# Mutating a nanobody against bacterial glutaredoxin

The target is a bacterial glutaredoxin: MSERPLVTAHVATKQAAYHAEVVGEVASAIAENDVVVVGMAVNPHVKRARQALDDAKVAYTYLGYGGYHSMWKERLAIKIWAGWPTFPQIYVKGRLIGGANETVHMLETGELADLLDAPRP

The starting nanobody, numbered sequentially rather than by an antibody scheme, is: QVQLVESGGGLVQAGGSLRLSCAASGRTPRIQNVGWFRQAPGKEREIVGAIRWSGSKTYYADSVRGRVTISRDYAQNTVYLQMNSLKPEDTAVYYCAATRAVTRGGRIRPSLVDYWGQGTQVTVSS

Predicted starting complex, target first:
């Protein structure tokens, strides 16, 4: 996997400041909760991921960032920070597992259950 | 909807072995764990062991540890309970059970069971 490009100190400062409050909120939730779903309103993939977790009785913390017409900059900041370009983003025991497709797949294979049993990295 | 059918029960001598089968049909991809419970006369139903539907994790109750093995045949959607070194105390009705819930450690509590089989009698003579 390619590493991120090297950056100047100025760029690093700008990156760290870009919607830092929102990114910090997501990072804190990931550190404090076993399962976190980062999503938005009126998104069928967010709904599908949440339904799959509900069907499996997996408790999760939901962080919603706007809908189609709002908070798109905050969602962009989260995607850049996470390195995952779409919503939803699902985190299990401190690991980003992906979106709805990955969540459904990992529930079917038992991998999500295995991550929940494993220690945090 | 999932249906569970047990087979393989019967009379066996102490020290002997027996293999129970639980055939699962229906929407099995929604099943997270399958396991075996037993109930002796006058006692509460207790877990014997469980296997994550994927096969990645097994759980065994202390009372049977080292004497039972749970496995799955993916082609036949069947879960097996191999019981060895059987004791008269193992005499009970054995129930196959399945849950859609993700559980920590693979253990299944009775309250989490979504589907029960009808049960199969195991009798261990001295």
């Amino acid at each position: 996997m390619s590493e991120r490009p090297l950056v100047t100190a100025h760029v690093a400062t700008k990156q760290a400041a870009y919607h830092a409050e929102v990114v910090g909120e997501v990072a804190s939730a990931i550190a404090e909760n076993d399962v976190v779903v980062v999503g938005m309103a009126v998104n069928p993939h967010v709904k599908r991921a949440r339904q799959a977790l509900d069907d499996a009785k997996v408790a999760y913390t939901y962080l919603g960032y706007g809908g189609y017409h709002s908070m798109w900059k905050e969602r962009l900041a989260i995607k850049i920070w996470a390195g995952w370009p779409t919503f939803p983003q699902i985190y299990v025991k401190g690991r980003l597992i992906g979106g709805a497709n990955e969540t459904v797949h990992m529930l079917e294979t038992g991998e999500l259950a295995d991550l929940l049993d494993a220690p945090r990295p | 909807q999932v249906q569970l059918v047990e087979s393989g029960g019967g009379l066996v001598q102490a020290g002997g072995s027996l293999r129970l089968s639980c055939a699962a049909s229906g929407r099995t991809p929604r099943i997270q764990n399958v396991g075996w419970f037993r109930q002796a006369p006058g006692k509460e139903r207790e877990i014997v062991g469980a296997i994550r539907w994927s096969g990645s994790k097994t759980y065994y109750a202390d009372s049977v540890r080292g004497r039972v093995t749970i496995s799955r045949d993916y082609a036949q959607n069947t879960v097996y309970l191999q019981m060895n070194s059987l004791k008269p105390e193992d005499t009970a009705v054995y129930y196959c059970a399945a849950t859609r819930a993700v559980t920590r450690g693979g253990r299944i509590r009775p309250s989490l069971v979504d589907y029960w089989g009808q049960g199969t009698q195991v009798t261990v003579s001295s």

All structures and outcomes here are computed predictions, not experimental measurements.

## Mutant 1

What happens when the binder's Gln32 in CDR1 and Arg104 in CDR3 both change to Tyr?

Result: The mutant ranks far worse than the start and has no reliable pose. Gln32 donates a hydrogen bond to the backbone of target Leu107, while Arg104 forms a salt bridge with target Asp34 and rests against Leu116. Tyrosine cannot replace that charge, though either mutation could be responsible.

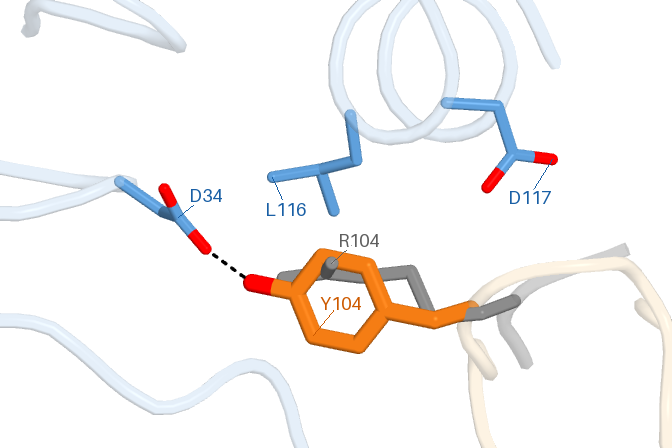
Arg104 to Tyr, with the old side chain gray, the new one orange, and target Asp34, Leu116 and Asp117 blue. Only one of the repeated predictions is pictured each time, with dashes for its possible hydrogen bonds; some don't hold up in repeat predictions, and the text doesn't count them.

## Mutant 2

How does the starting binder respond to Ser56 to Ala in CDR2 and Asp114 to Trp in CDR3?

Result: Computed binding drops sharply, leaving no dependable pose. Alanine lacks the hydroxyl that hydrogen-bonds to target Asp114. The binder's own Asp114 has no steady target contact, so any harm from tryptophan may be indirect.

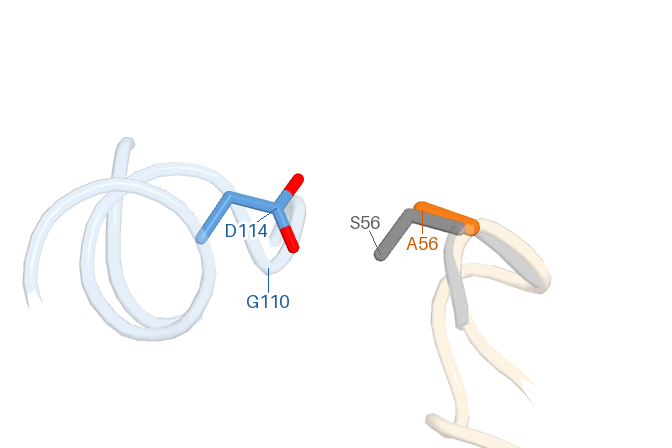
Ser56 to Ala, overlaid on the earlier pose beside target Gly110 and Asp114.

## Mutant 3

What do Ser54 to Met in CDR2 and Gly105 to Asn in CDR3 do?

Result: The ranking is about level, so the starting design stays. Position 54 still only grazes the target, and Asn105 keeps the backbone hydrogen bond to target Asp117.

Nearby changes may cancel out. Binder Arg52 trades its contacts with target Ala113 and Asp117 for a hydrogen bond to the Gly110 backbone. Binder Ser56 loses its bond to target Asp114, while binder Lys57 gains a salt bridge with target Asp117.

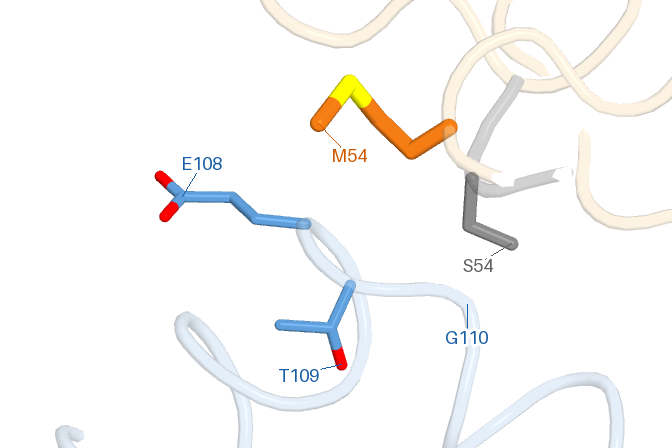
Ser54 to Met beside target Glu108, Thr109 and Gly110.

## Mutant 4

How do Arg100 to Asn and Gly106 to Ser, both in CDR3, fare?

Result: This mutant is predicted to bind better and becomes the best design so far. Arg100 puts a positive charge near target Lys57, whereas neutral Asn100 just brushes target Asp55 and Ala56. Relief of repulsion is the likely reason, although the mutations are not separated. Ser106 loses glycine's faint contact with target Asp117.

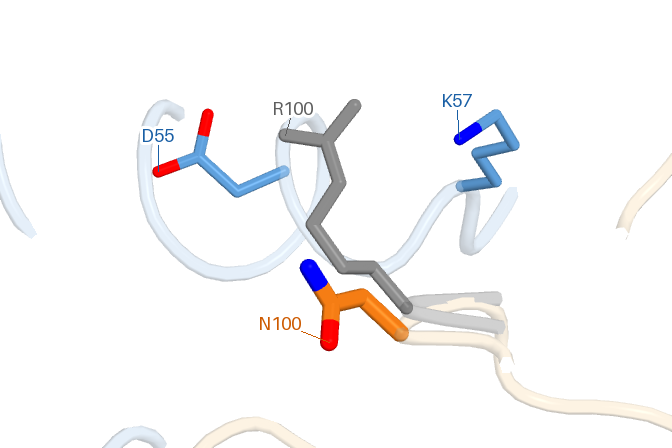
Arg100 to Asn near target Asp55 and Lys57.

## Mutant 5

With Asn100 and Ser106 carried forward, what follows from Ser56 to Lys, Val102 to Leu and Thr103 to Ser?

Result: The modelled interaction gets much weaker, with no trustworthy pose. In CDR3, Val102 sits against target Val58 and Ala113 and shares a backbone hydrogen bond with target Ala56, so a longer leucine may not fit. Lysine also removes the Ser56 hydroxyl, while Thr103 has only a marginal contact to lose.

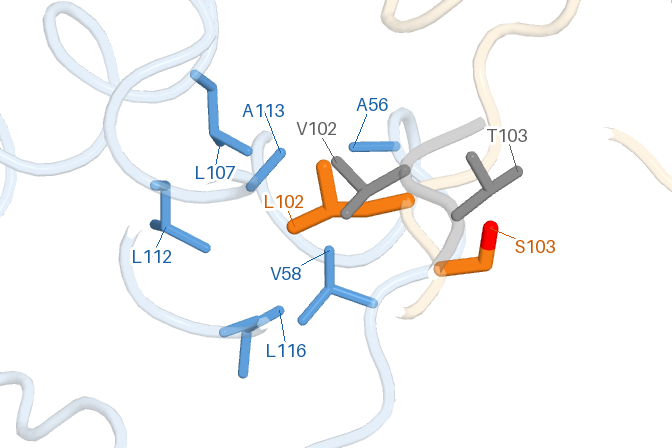
Val102 to Leu and Thr103 to Ser, with target residues including Ala56, Val58 and Ala113.

## Mutant 6

Do Gly105 to Tyr and Pro110 to Glu, both in CDR3, alter the ranking?

Result: It hardly moves, and neither mutation is kept. Tyr105 retains the backbone bond to target Asp117 and adds packing there, while binder Arg104 gains a hydrogen bond to the target's Leu116 backbone. Position 110 makes no steady contact either way. The added contacts do not explain the flat outcome.

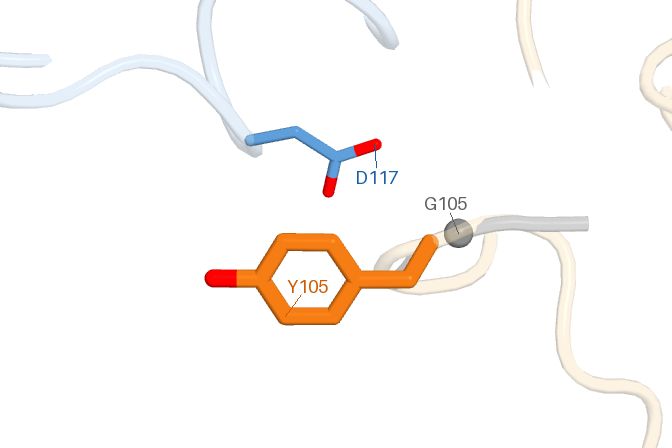
Gly105 to Tyr beside target Asp117.

## Mutant 7

What comes of Gln32 to Glu, Ser56 to Thr and Val102 to Ile?

Result: Together they are predicted to impair binding severely, and the pose becomes uncertain. Glutamate cannot donate glutamine's hydrogen bond to target Leu107. Threonine and isoleucine each add a carbon at an existing contact, perhaps crowding it.

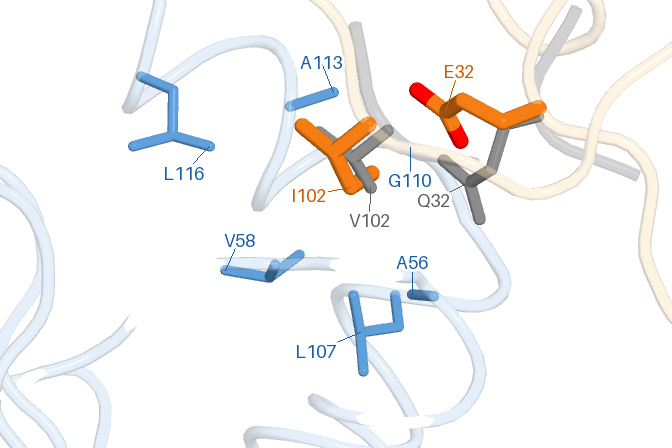
Val102 to Ile and Gln32 to Glu, with target residues including Val58, Leu107 and Ala113.

## Mutant 8

Where does a binder with Gln32 to Ser, Asn100 to Ile and Gly105 to Ser rank?

Result: It ranks far below the best design so far and cannot be placed reliably. Serine may be too short to reach target Leu107 from position 32, and Ile100 would put a hydrophobic group near target Asp55. Ser105 seems less suspect, since the backbone bond there survives other side chains.

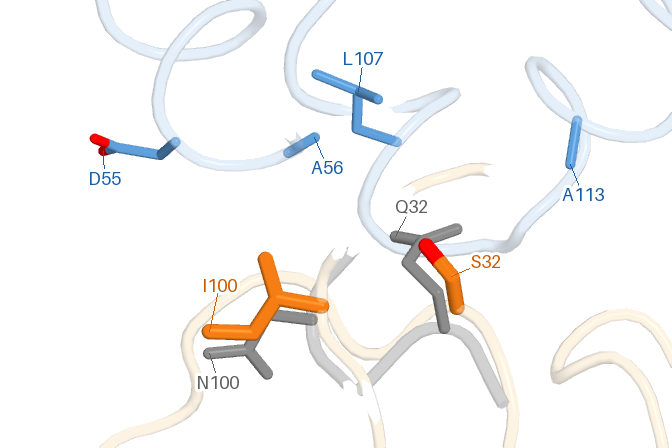
Asn100 to Ile and Gln32 to Ser, with target Asp55, Ala56, Leu107 and Ala113.

## Mutant 9

What is the effect of Pro29 to Ser in CDR1 with Gly105 to Tyr and Arg109 to Ile in CDR3?

Result: Computed binding goes up, making this the best design so far. Tyr105 again lies against target Asp117 and keeps its backbone bond. Ser29 gives up proline's packing against target Glu108, and position 109 has no steady contact before or after. Tyr105 brings no net gain in mutant 6, so the contacts leave the cause unresolved.

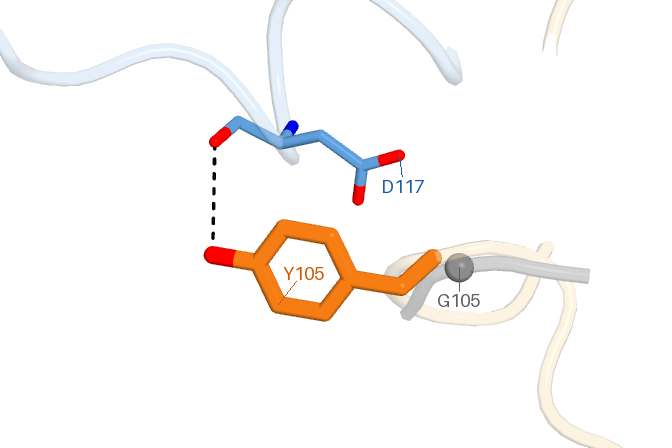
Gly105 to Tyr with target Asp117.

## Mutant 10

With Ser29, Tyr105 and Ile109 also carried forward, how do Gln32 to Ile, Ser56 to Tyr and Arg104 to Leu fare?

Result: The mutant is predicted to bind far worse, and no clear pose emerges. Isoleucine's side chain cannot hydrogen-bond to target Leu107, nor can leucine pair with target Asp34. Tyrosine keeps a hydroxyl but probably misplaces it relative to target Asp114.

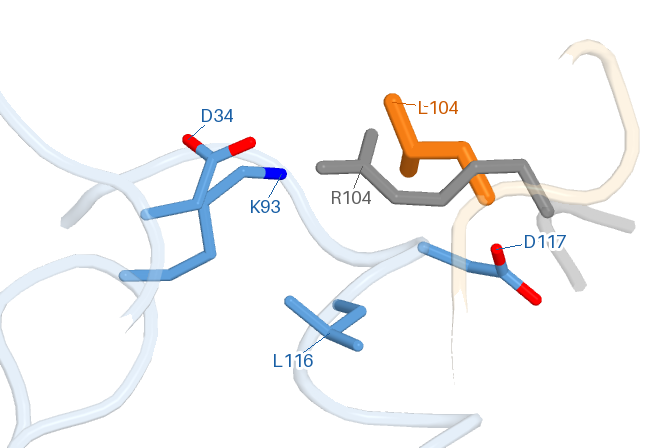
Arg104 to Leu among target Asp34, Lys93, Leu116 and Asp117.

## Mutant 11

What if the binder takes Ser56 to Tyr, Ala101 to Ile and Val102 to Trp?

Result: The modelled interaction weakens greatly, without a settled pose. Ala101 fits against target Lys57, and Val102 against target Val58 and Ala113. All three replacements are bulkier and may hold the loops too far out for their hydrogen bonds.

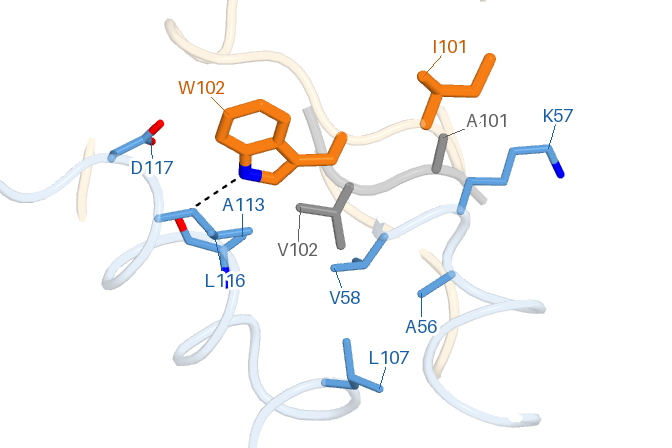
Val102 to Trp and Ala101 to Ile, with target residues including Lys57, Val58 and Ala113.

## Mutant 12

How do Arg52 to Val, Ser54 to Phe and Tyr105 to Thr affect the binder?

Result: Computed binding falls steeply, and the pose is unreliable. Arg52 in CDR2 forms salt bridges with target Asp114 and Asp117 and leans on Ala113. Short, neutral valine cannot keep those bridges, a plausible cause, though added bulk at 54 and the lost ring at 105 may contribute.

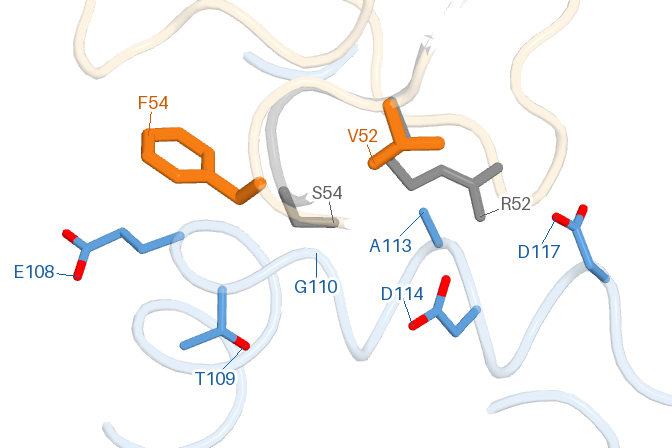
Arg52 to Val and Ser54 to Phe, overlaid on the earlier pose with target residues including Thr109, Asp114 and Asp117.

## Mutant 13

What do Ser54 to Phe, Arg104 to Tyr and the binder's Asp114 to Gly do together?

Result: They are predicted to impair binding heavily, with no convincing placement. Of the original residues, only Arg104 has substantial target contacts, which points to its lost salt bridge with target Asp34. Glycine might also loosen CDR3.

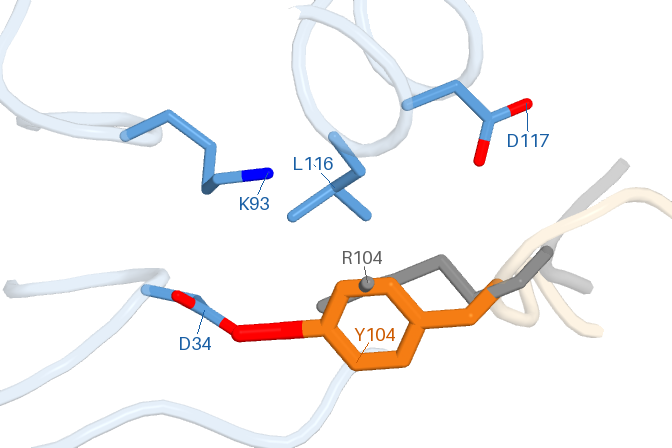
Arg104 to Tyr near target Asp34, Lys93, Leu116 and Asp117.

## Mutant 14

What follows from Arg52 to Leu and Ser56 to Ala?

Result: This mutant ranks far worse and lacks a credible pose. Both original side chains engage target Asp114, and Arg52 also reaches Asp117. Nonpolar replacements presumably leave this acidic stretch of helix without its CDR2 partners.

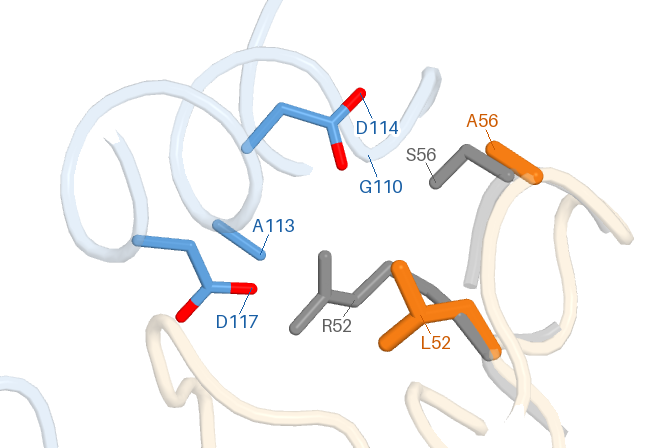
Arg52 to Leu and Ser56 to Ala, overlaid on the earlier pose with target Gly110, Ala113, Asp114 and Asp117.

## Mutant 15

How does CDR3 respond to Val102 to Leu and Arg104 to Ser?

Result: Predicted binding is much worse, and the pose is unresolved. Leucine may crowd target Val58 and Ala113, while serine has neither the charge for target Asp34 nor arginine's length for packing against Leu116.

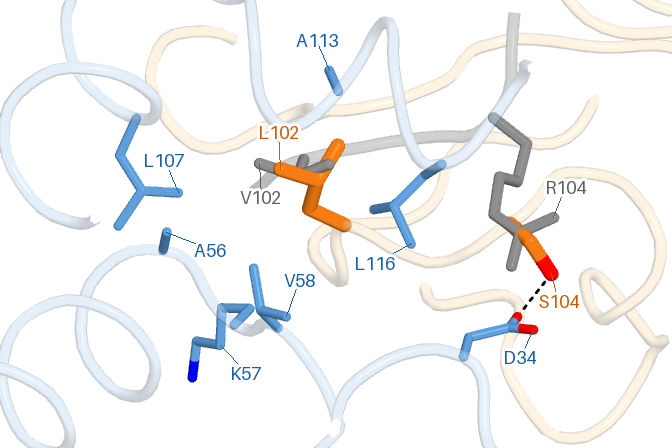
Val102 to Leu and Arg104 to Ser, with target residues including Asp34, Val58 and Leu116.

## Mutant 16

Where do Ser54 to His and Arg104 to Tyr leave the binder?

Result: It ranks far lower, with no firm pose. Position 54 tolerates methionine in mutant 3, so suspicion falls mainly on losing Arg104. Its bridge to target Asp34 seems to outweigh any repulsion from target Lys93.

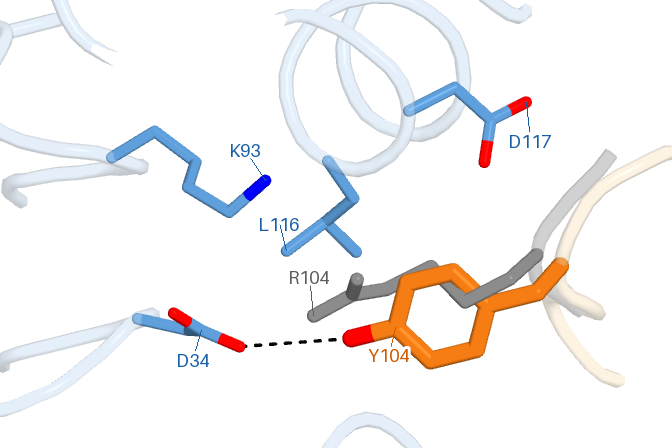
Arg104 to Tyr beside target Asp34, Lys93, Leu116 and Asp117.

## Mutant 17

What happens with Ser56 to Lys and Tyr105 to Gly?

Result: The modelled interaction becomes far weaker. Lys56 loses serine's hydrogen bond to target Asp114 and finds no steady partner, despite its complementary charge. Gly105 keeps the backbone bond to target Asp117 but loses the packing. Either loss may matter.

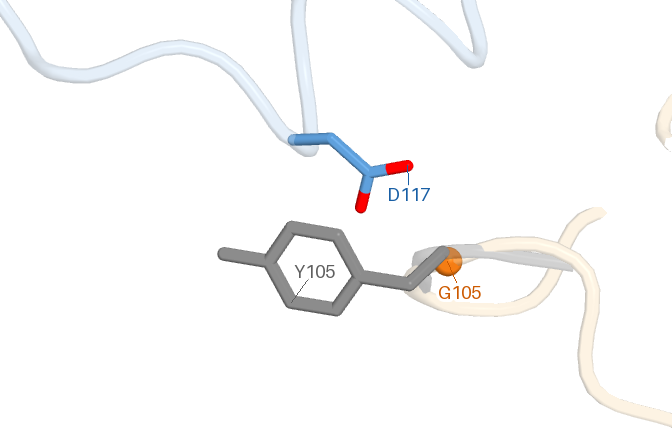
Tyr105 to Gly beside target Asp117.

## What this target wants from a binder

The best design overall is mutant 9: QVQLVESGGGLVQAGGSLRLSCAASGRTSRIQNVGWFRQAPGKEREIVGAIRWSGSKTYYADSVRGRVTISRDYAQNTVYLQMNSLKPEDTAVYYCAATNAVTRYSRIIPSLVDYWGQGTQVTVSS

It carries Pro29 to Ser, Arg100 to Asn, Gly105 to Tyr, Gly106 to Ser and Arg109 to Ile. It ranks far better than the start, and its interface is predicted with moderate confidence.

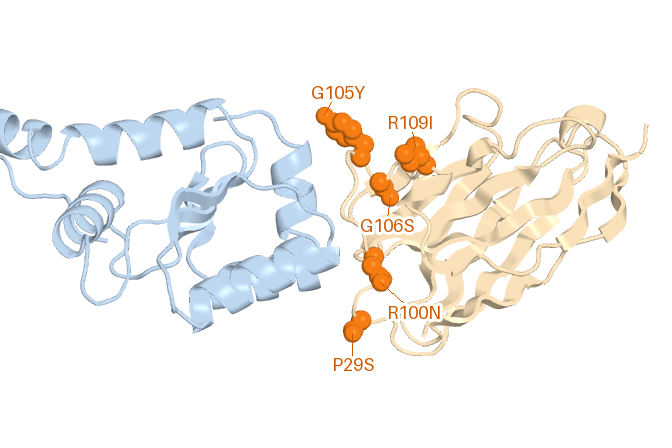
The final complex, with the target pale blue, the binder pale orange and side chains that differ from the start as orange spheres.

The predictions favor arginine at binder position 52, facing target Asp114 and Asp117, and at 104, facing target Asp34. Binder Arg30, never mutated, also pairs with target Asp55. They favor Gln32 and Ser56 as hydrogen-bond donors, and compact Ala101 and Val102 against target Lys57, Val58 and Ala113. Position 105 bonds through its backbone and has room for tyrosine, while a neutral polar residue appears to suit position 100.

Because every mutant combines mutations, these preferences are inferences. The predictions argue against positive charge beside target Lys57, extra bulk at binder position 102, and replacing the binder's Gln32, Arg52, Ser56 or Arg104.